# Nanobody variants against a Chromatiales GIY-YIG nuclease family protein

The starting design is a nanobody (VHH) that sits with all three CDR loops against its target, a GIY-YIG nuclease family protein from Chromatiales. All structures here are modelled, and the effects on binding are predicted from them rather than measured.

Target sequence: MRSDASYPATHISYQLHIRINKDIRIVAGALGSCNFVAGNYVYTGSARRNLAARIQRHLSDHKKLRWHIDYLLAHPAVEIVEVETSAIPECQWNKTLSGTVPCSGFGASDCRRHCGSHLKKV

Starting nanobody: QWQLVESGGGLVQAGGSLRLSCTASGFTEPIKKMGWYRQTAGNEREWVAFINSFGYTDYADSVEGRFTISRDNAKNTVYLQMNSLKPEDTAVYYCAAVVRPHGKYRTTTYWGQGTPVTVSS

Modelled complex:
């Protein structure tokens, strides 16, 4: 079954705009426990192949929990409210966000630029 | 055609218990989470509890510790066990199913018919 959503062919990165409706605590796999105050967050990620499928996977609630972001999105108080894409590489785009780091290392396990986190409270 | 079929409401004395159920059928897209809202006359619907497809639960502060939401995946049914009921829990309880259509980031909420619950002192 194919998604009708499509994105420009040059786009390799995405930002999930996330609303967390109450203060929550999650265990993000091997990263351990992270606390999130209610508010708005942005998660920056990338997929060089099949960006649409990667985004659809994040929107799906029927998946095995594997990535840090999966554990956050599995919480019932957490909602994706908007998706943006860009040709800007993931780490570079993440650095353009003004915000605080709620959980050090979140989403940054493969980051070569030593970003503190690819999830920011905005 | 989708359906949300609710049952289990009624009249109960304060301190008592009731168990609501809601069975979902006919949905063509995956249900993200299911739960309950309640409404008293002259007021907007108030969120009570959710359980999502991973089995994680969340509760309104006013009911946490007294109400328990659970799910039977085989029957596509959610239950709300309401213990230590108080007169202020009197309301019409609505089952809600939150669905994200494939390829969309916005969700749509579908509502049951409502089940009256009256808690007498």
């Amino acid at each position: 079954m194919r998604s009708d959503a499509s994105y420009p062919a040059t786009h390799i990165s995405y930002q999930l705009h996330i609303r967390i409706n109450k203060d929550i605590r999650i265990v993000a796999g091997a990263l351990g426990s992270c606390n999130f105050v209610a508010g708005n967050y942005v998660y920056t990620g990338s997929a060089r192949r099949n960006l649409a499928a990667r985004i659809q996977r994040h929107l799906s609630d029927h998946k095995k929990l594997r990535w840090h972001i999966d554990y956050l999105l599995a919480h019932p108080a957490v909602e994706i409210v908007e998706v943006e894409t860009s040709a800007i590489p993931e780490c570079q785009w993440n650095k353009t966000l003004s915000g605080t780091v709620p959980c050090s290392g979140f989403g940054a396990s493969d980051c070569r630029r030593h970003c503190g986190s690819h999830l920011k409270k905005v | 055609q989708w359906q949300l079929v609710e049952s289990g409401g009624g009249l109960v004395q304060a301190g008592g218990s009731l168990r609501l159920s809601c069975t979902a059928s006919g949905f063509t897209e995956p249900i993200k989470k299911m739960g309950w809202y309640r409404q008293t006359a002259g007021n907007e619907r108030e969120w009570v509890a959710f359980i999502n497809s991973f089995g994680y639960t969340d509760y309104a502060d006013s009911v946490e510790g007294r109400f328990t939401i659970s799910r039977d995946n085989a029957k596509n049914t959610v239950y709300l066990q309401m213990n230590s009921l108080k007169p202020e829990d009197t309301a019409v309880y609505y089952c809600a199913a939150v669905v994200r259509p494939h390829g969309k980031y916005r969700t749509t909420t579908y509502w049951g018919q409502g089940t009256p619950v009256t808690v007498s002192s």

Numbering runs sequentially along each chain, not by an antibody scheme. Binder K32, S53 and R100, one from each CDR, converge on D61 in a target loop. In CDR2, F54 rests against target D61, K63, L65 and A74, while D58 and Y59 hold target K22. Binder K33 forms a salt bridge with target E79, and Y105 in CDR3 lies against target L59, V81 and E82.

1. The first mutant carries K32H in CDR1, where the lysine lies against target D61 and forms a salt bridge with it. The edit is predicted to be beneficial, and this mutant becomes the running best. H32 stays against D61 and hydrogen bonds to it, while binder H102 gains a hydrogen bond to target D4. A compact polar ring may suit this shared aspartate better than a long, flexible cation.

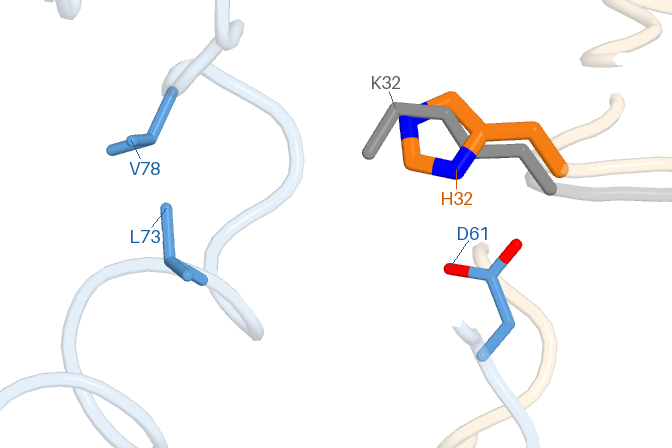
K32H is shown with target D61, L73 and V78, with the old side chain in gray, the new one in orange and target residues in blue. The close-ups each come from a single predicted structure, whose polar contacts are dashed; some don't hold up in repeat predictions, and the text doesn't count them.

2. H102R/G103V changes two CDR3 neighbors. H102 touches target R2 and Q56 and hydrogen bonds to D4, and the G103 backbone bonds to target Q56. The pair is predicted to be deleterious and is dropped. R102 finds no steady partner, and V103 only grazes target S6. Binder S53 and Y105 also lose contacts, although K33 and W47 gain some. Losing the hold on Q56 is a plausible cause, but the two edits cannot be separated here.

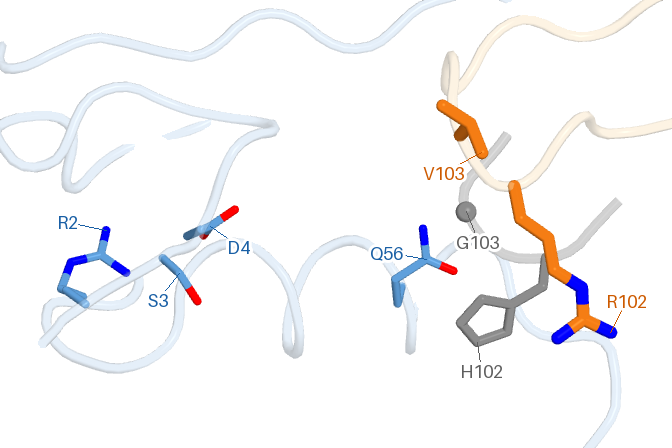
H102R/G103V is shown with target R2, S3, D4 and Q56.

3. H32P/F54Y replaces the histidine bonded to target D61 and adds a hydroxyl to the ring lying against target D61, K63, L65 and A74. Together the edits are predicted to be strongly deleterious. The mutant cannot be placed reliably on the target, so there are no new contacts to read, and this result alone does not assign the loss to either edit.

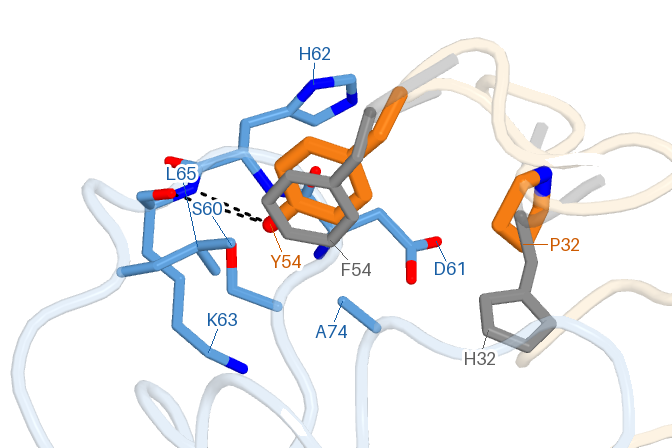
H32P/F54Y appears with target S60, D61, H62, K63, L65 and A74.

4. D58W puts tryptophan in place of a CDR2 aspartate that touches target P76 and forms a salt bridge with target K22. This edit is predicted to be strongly deleterious, and no dependable model of the complex emerges. Removing the lysine's charge partner, adding a bulky ring, or both could be responsible.

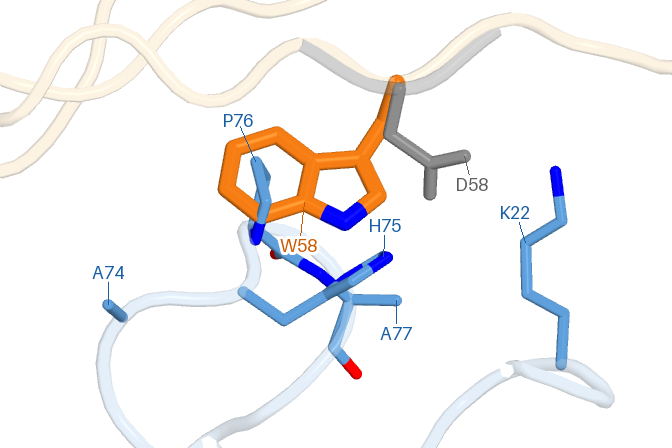
D58W is laid onto the earlier design's pose, beside target K22, A74, H75, P76 and A77.

5. H102P alters the CDR3 histidine that contacts target R2, D4 and Q56. Proline is predicted to be deleterious, so the running best stands. P102 makes no lasting contact, and neighboring G103 loses its backbone hydrogen bond to target Q56, though binder R100 gains a salt bridge with target D61. Proline probably reshapes the loop as well as removing a polar side chain.

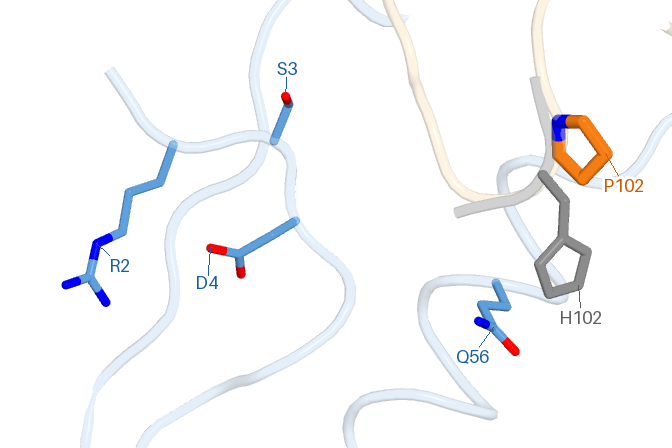
H102P is drawn with target R2, S3, D4 and Q56.

6. In F54M, methionine replaces the CDR2 ring that rests on target D61, K63, L65 and A74. The change is predicted to be strongly deleterious and leaves the binder's placement uncertain. Since methionine is also hydrophobic, this patch may need the flat, rigid shape of phenylalanine.

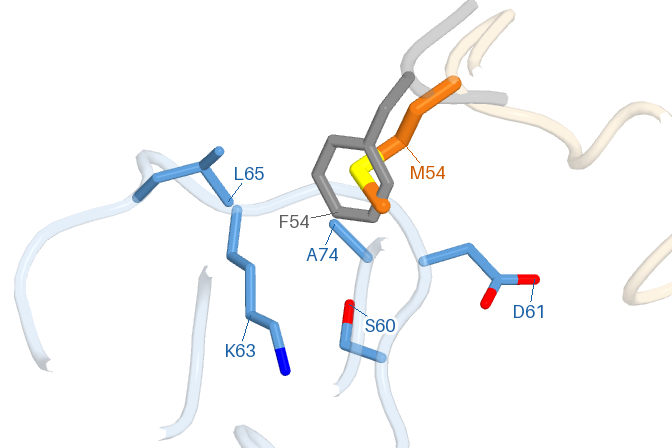
F54M is shown among target S60, D61, K63, L65 and A74.

7. N52S/K104S shortens a CDR2 asparagine that hydrogen bonds to the backbone of target A74 and a CDR3 lysine that only brushes target L59. The combination is predicted to be beneficial, and both edits join K32H in the running best. S52 keeps the A74 bond and settles against target P76, as do binder K33 and F50, while binder Y56 loses that contact. Binder S53 gains a hydrogen bond to target D61, and S104 remains peripheral. The smaller residue at 52 may let CDR2 sit closer, although neither edit is tested alone.

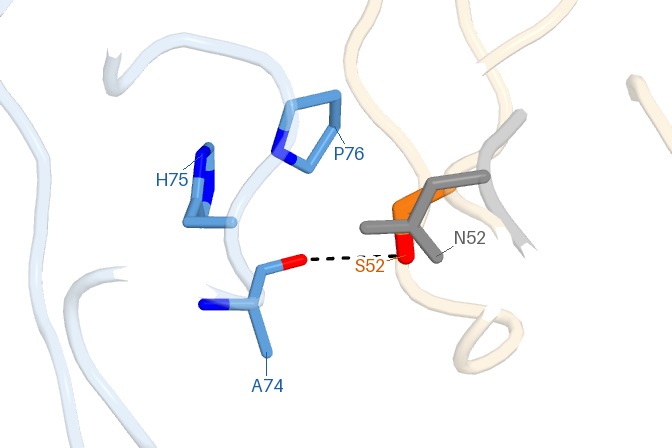
The N52S edit is shown with target A74, H75 and P76.

8. S52D introduces a carboxylate where serine bonds to the backbone of target A74 and touches P76. Aspartate is predicted to be strongly deleterious, with no trustworthy binding geometry. Unlike serine or asparagine, it normally cannot donate a side-chain hydrogen bond, and burying its charge against the target backbone is likely to be costly.

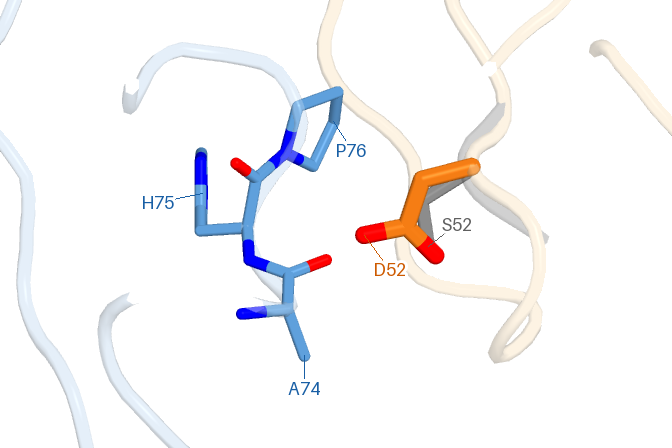
S52D is overlaid on the earlier design's pose, next to target A74, H75 and P76.

9. H32P, now on its own, removes the CDR1 histidine that hydrogen bonds to target D61. It is predicted to be strongly deleterious, and the modelled complex is too uncertain to interpret. Proline offers D61 no donor and may distort CDR1. This edit could account for the result of mutant 3, which leaves the effect of F54Y unknown.

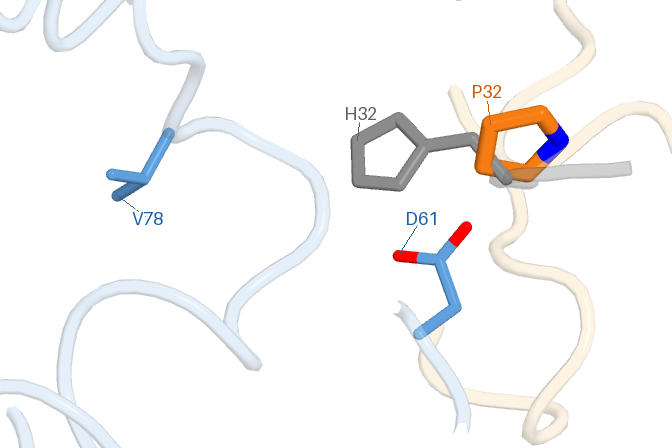
H32P is drawn beside target D61 and V78.

10. S52Y places an aromatic ring at the CDR2 position that meets target A74 and P76. The substitution is predicted to be strongly deleterious and yields no convincing placement. Tyrosine retains a hydroxyl but carries it much farther out, and there is probably no room for the ring.

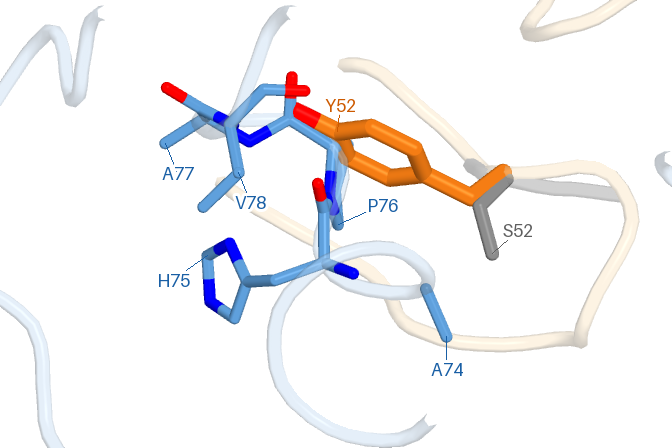
S52Y is laid onto the earlier design's pose, with target residues A74 through V78.

11. Y56V trims a CDR2 tyrosine that lies against target L65 and A74 in the running best. Valine is predicted to be beneficial and is carried forward. V56 contacts target A74, H75 and P76, while binder H102 loses its hydrogen bond to target D4. A short, branched side chain seems to fit the stretch from A74 to P76 well enough to outweigh the lost contacts.

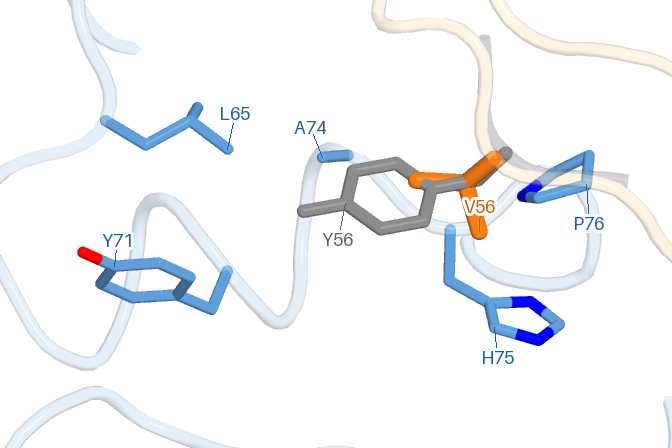
Y56V is shown with target L65, Y71, A74, H75 and P76.

12. S52L/V56F enlarges two CDR2 residues: the serine bonded to target A74 and the valine against target A74, H75 and P76. The double edit is predicted to be strongly deleterious. No reliable complex is available to explain it, but leucine cannot make the serine's hydrogen bond, and either larger side chain could crowd this surface.

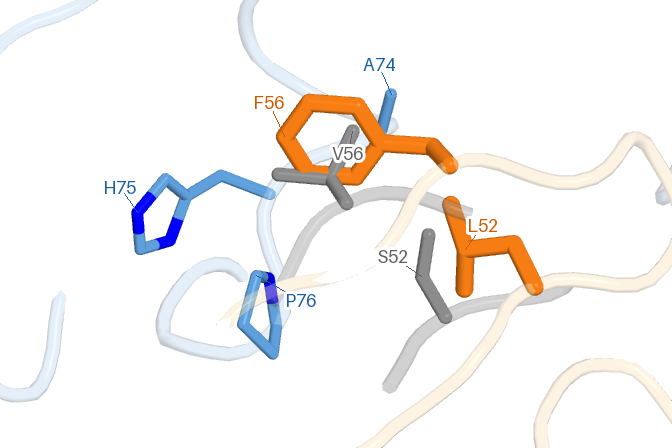
S52L/V56F appears beside target A74, H75 and P76.

13. H32N exchanges the CDR1 ring that touches and hydrogen bonds to target D61 for an amide. The exchange is predicted to be deleterious, and histidine stays. N32 makes the same kinds of contact, but binder S53 loses a hydrogen bond to D61. Histidine may hold the aspartate in a better position for its other partners.

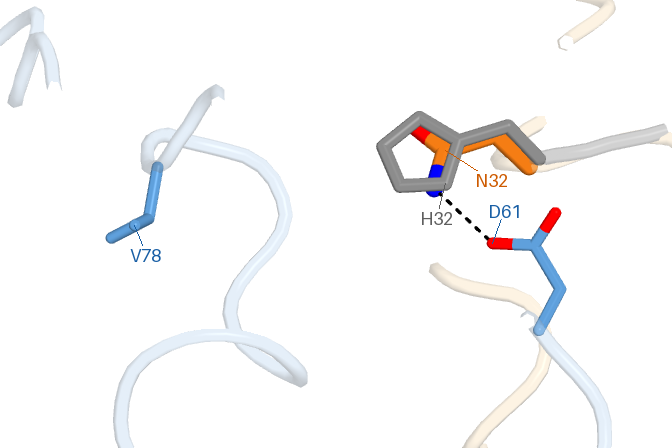
H32N is shown with target D61 and V78.

14. E29D/I31L makes two conservative changes in CDR1, where E29 has no steady target contact and I31 only skims target D61. These edits are predicted to be neutral and are not kept. D29 and L31 are just as uninvolved, which probably explains why so little changes.

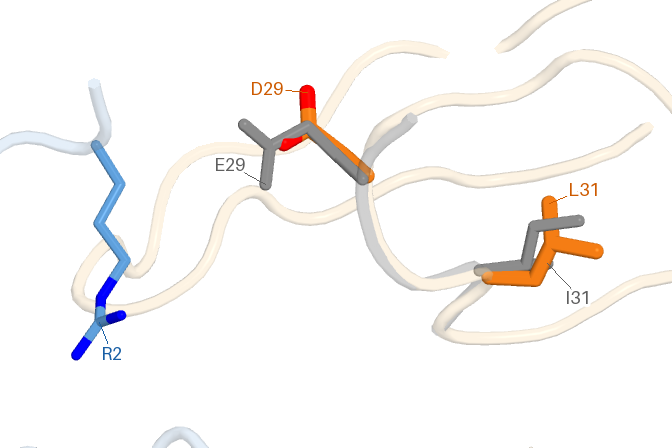
E29D/I31L is drawn with target R2.

15. G103K adds a long, charged side chain to the CDR3 glycine whose backbone bonds to target Q56. Lysine is predicted to be deleterious here, leaving the running best unchanged. K103 keeps the backbone bond and leans on Q56, and binder Y105 gains contact with target V83, but binder H102 loses the hydrogen bond it makes to Q56 in the running best. Glycine may allow a loop shape that lets both neighbors engage the glutamine.

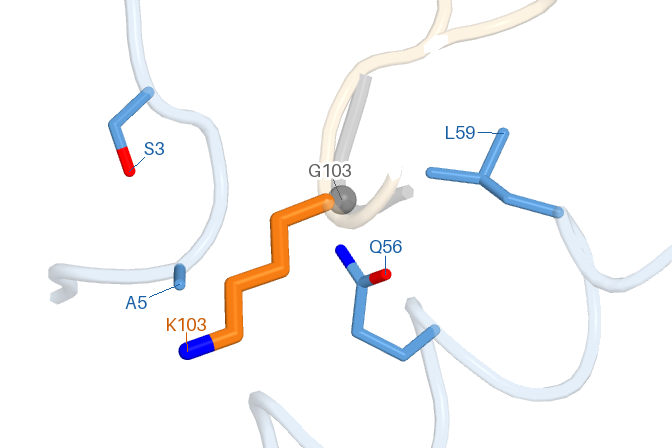
G103K is shown with target S3, A5, Q56 and L59.

16. S53G/F54G removes two CDR2 side chains: the serine that hydrogen bonds to target D61 and the phenylalanine against target D61, K63, L65 and A74. Their removal is predicted to be strongly deleterious, and the binder has no well-defined position on the target. Lost hydrogen bonding, lost packing and a more flexible loop may all contribute.

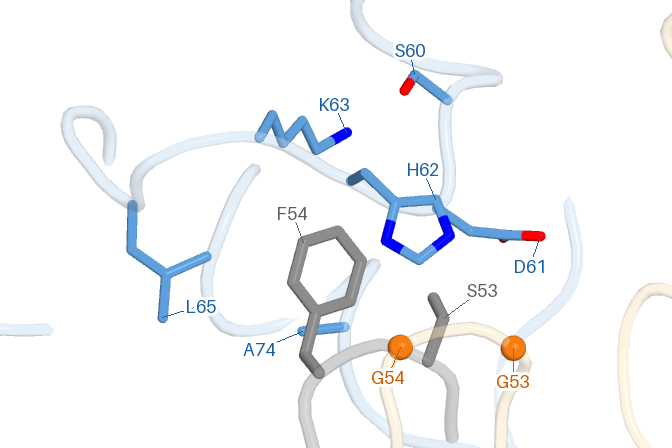
S53G/F54G appears with target S60, D61, H62, K63, L65 and A74.

The best design overall is mutant 11, which carries K32H/N52S/Y56V/K104S. It is predicted to bind far better than the starting design, and its interface is modelled with confidence.

Final nanobody: QWQLVESGGGLVQAGGSLRLSCTASGFTEPIHKMGWYRQTAGNEREWVAFISSFGVTDYADSVEGRFTISRDNAKNTVYLQMNSLKPEDTAVYYCAAVVRPHGSYRTTTYWGQGTPVTVSS

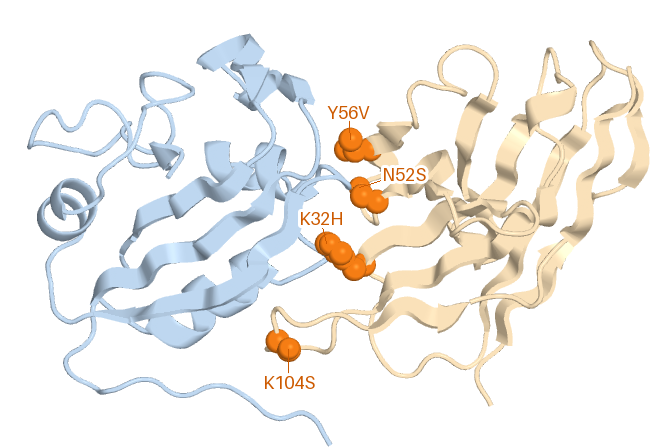
The whole final complex is shown with the target in pale blue, the binder in pale orange and the side chains that differ from the start as orange spheres.

The predictions favor a binder that surrounds target D61 with polar partners: H32 and S53 for hydrogen bonds, and R100 for a salt bridge. At binder position 32, histidine is preferred to lysine or asparagine, and strongly to proline. Beside this cluster, binder F54 covers target K63, L65 and A74, and methionine is a poor substitute.

Along target A74 to P76, the predictions favor small side chains, with an uncharged hydrogen bond donor such as serine at binder position 52 and valine over tyrosine at 56. They also favor keeping binder D58 opposite target K22, and binder H102 and G103 against target Q56. Binder K33 pairs with target E79, and Y105 lies along the target strand from I80 to E82, but like R100 these are never varied, so their importance rests on modelled contacts alone.

Conservative changes at binder positions 29 and 31 appear tolerated. The changes to avoid, according to the predictions, are proline at 32 or 102, bulk or negative charge at 52, loss of the ring at 54, tryptophan at 58 and a large side chain at 103.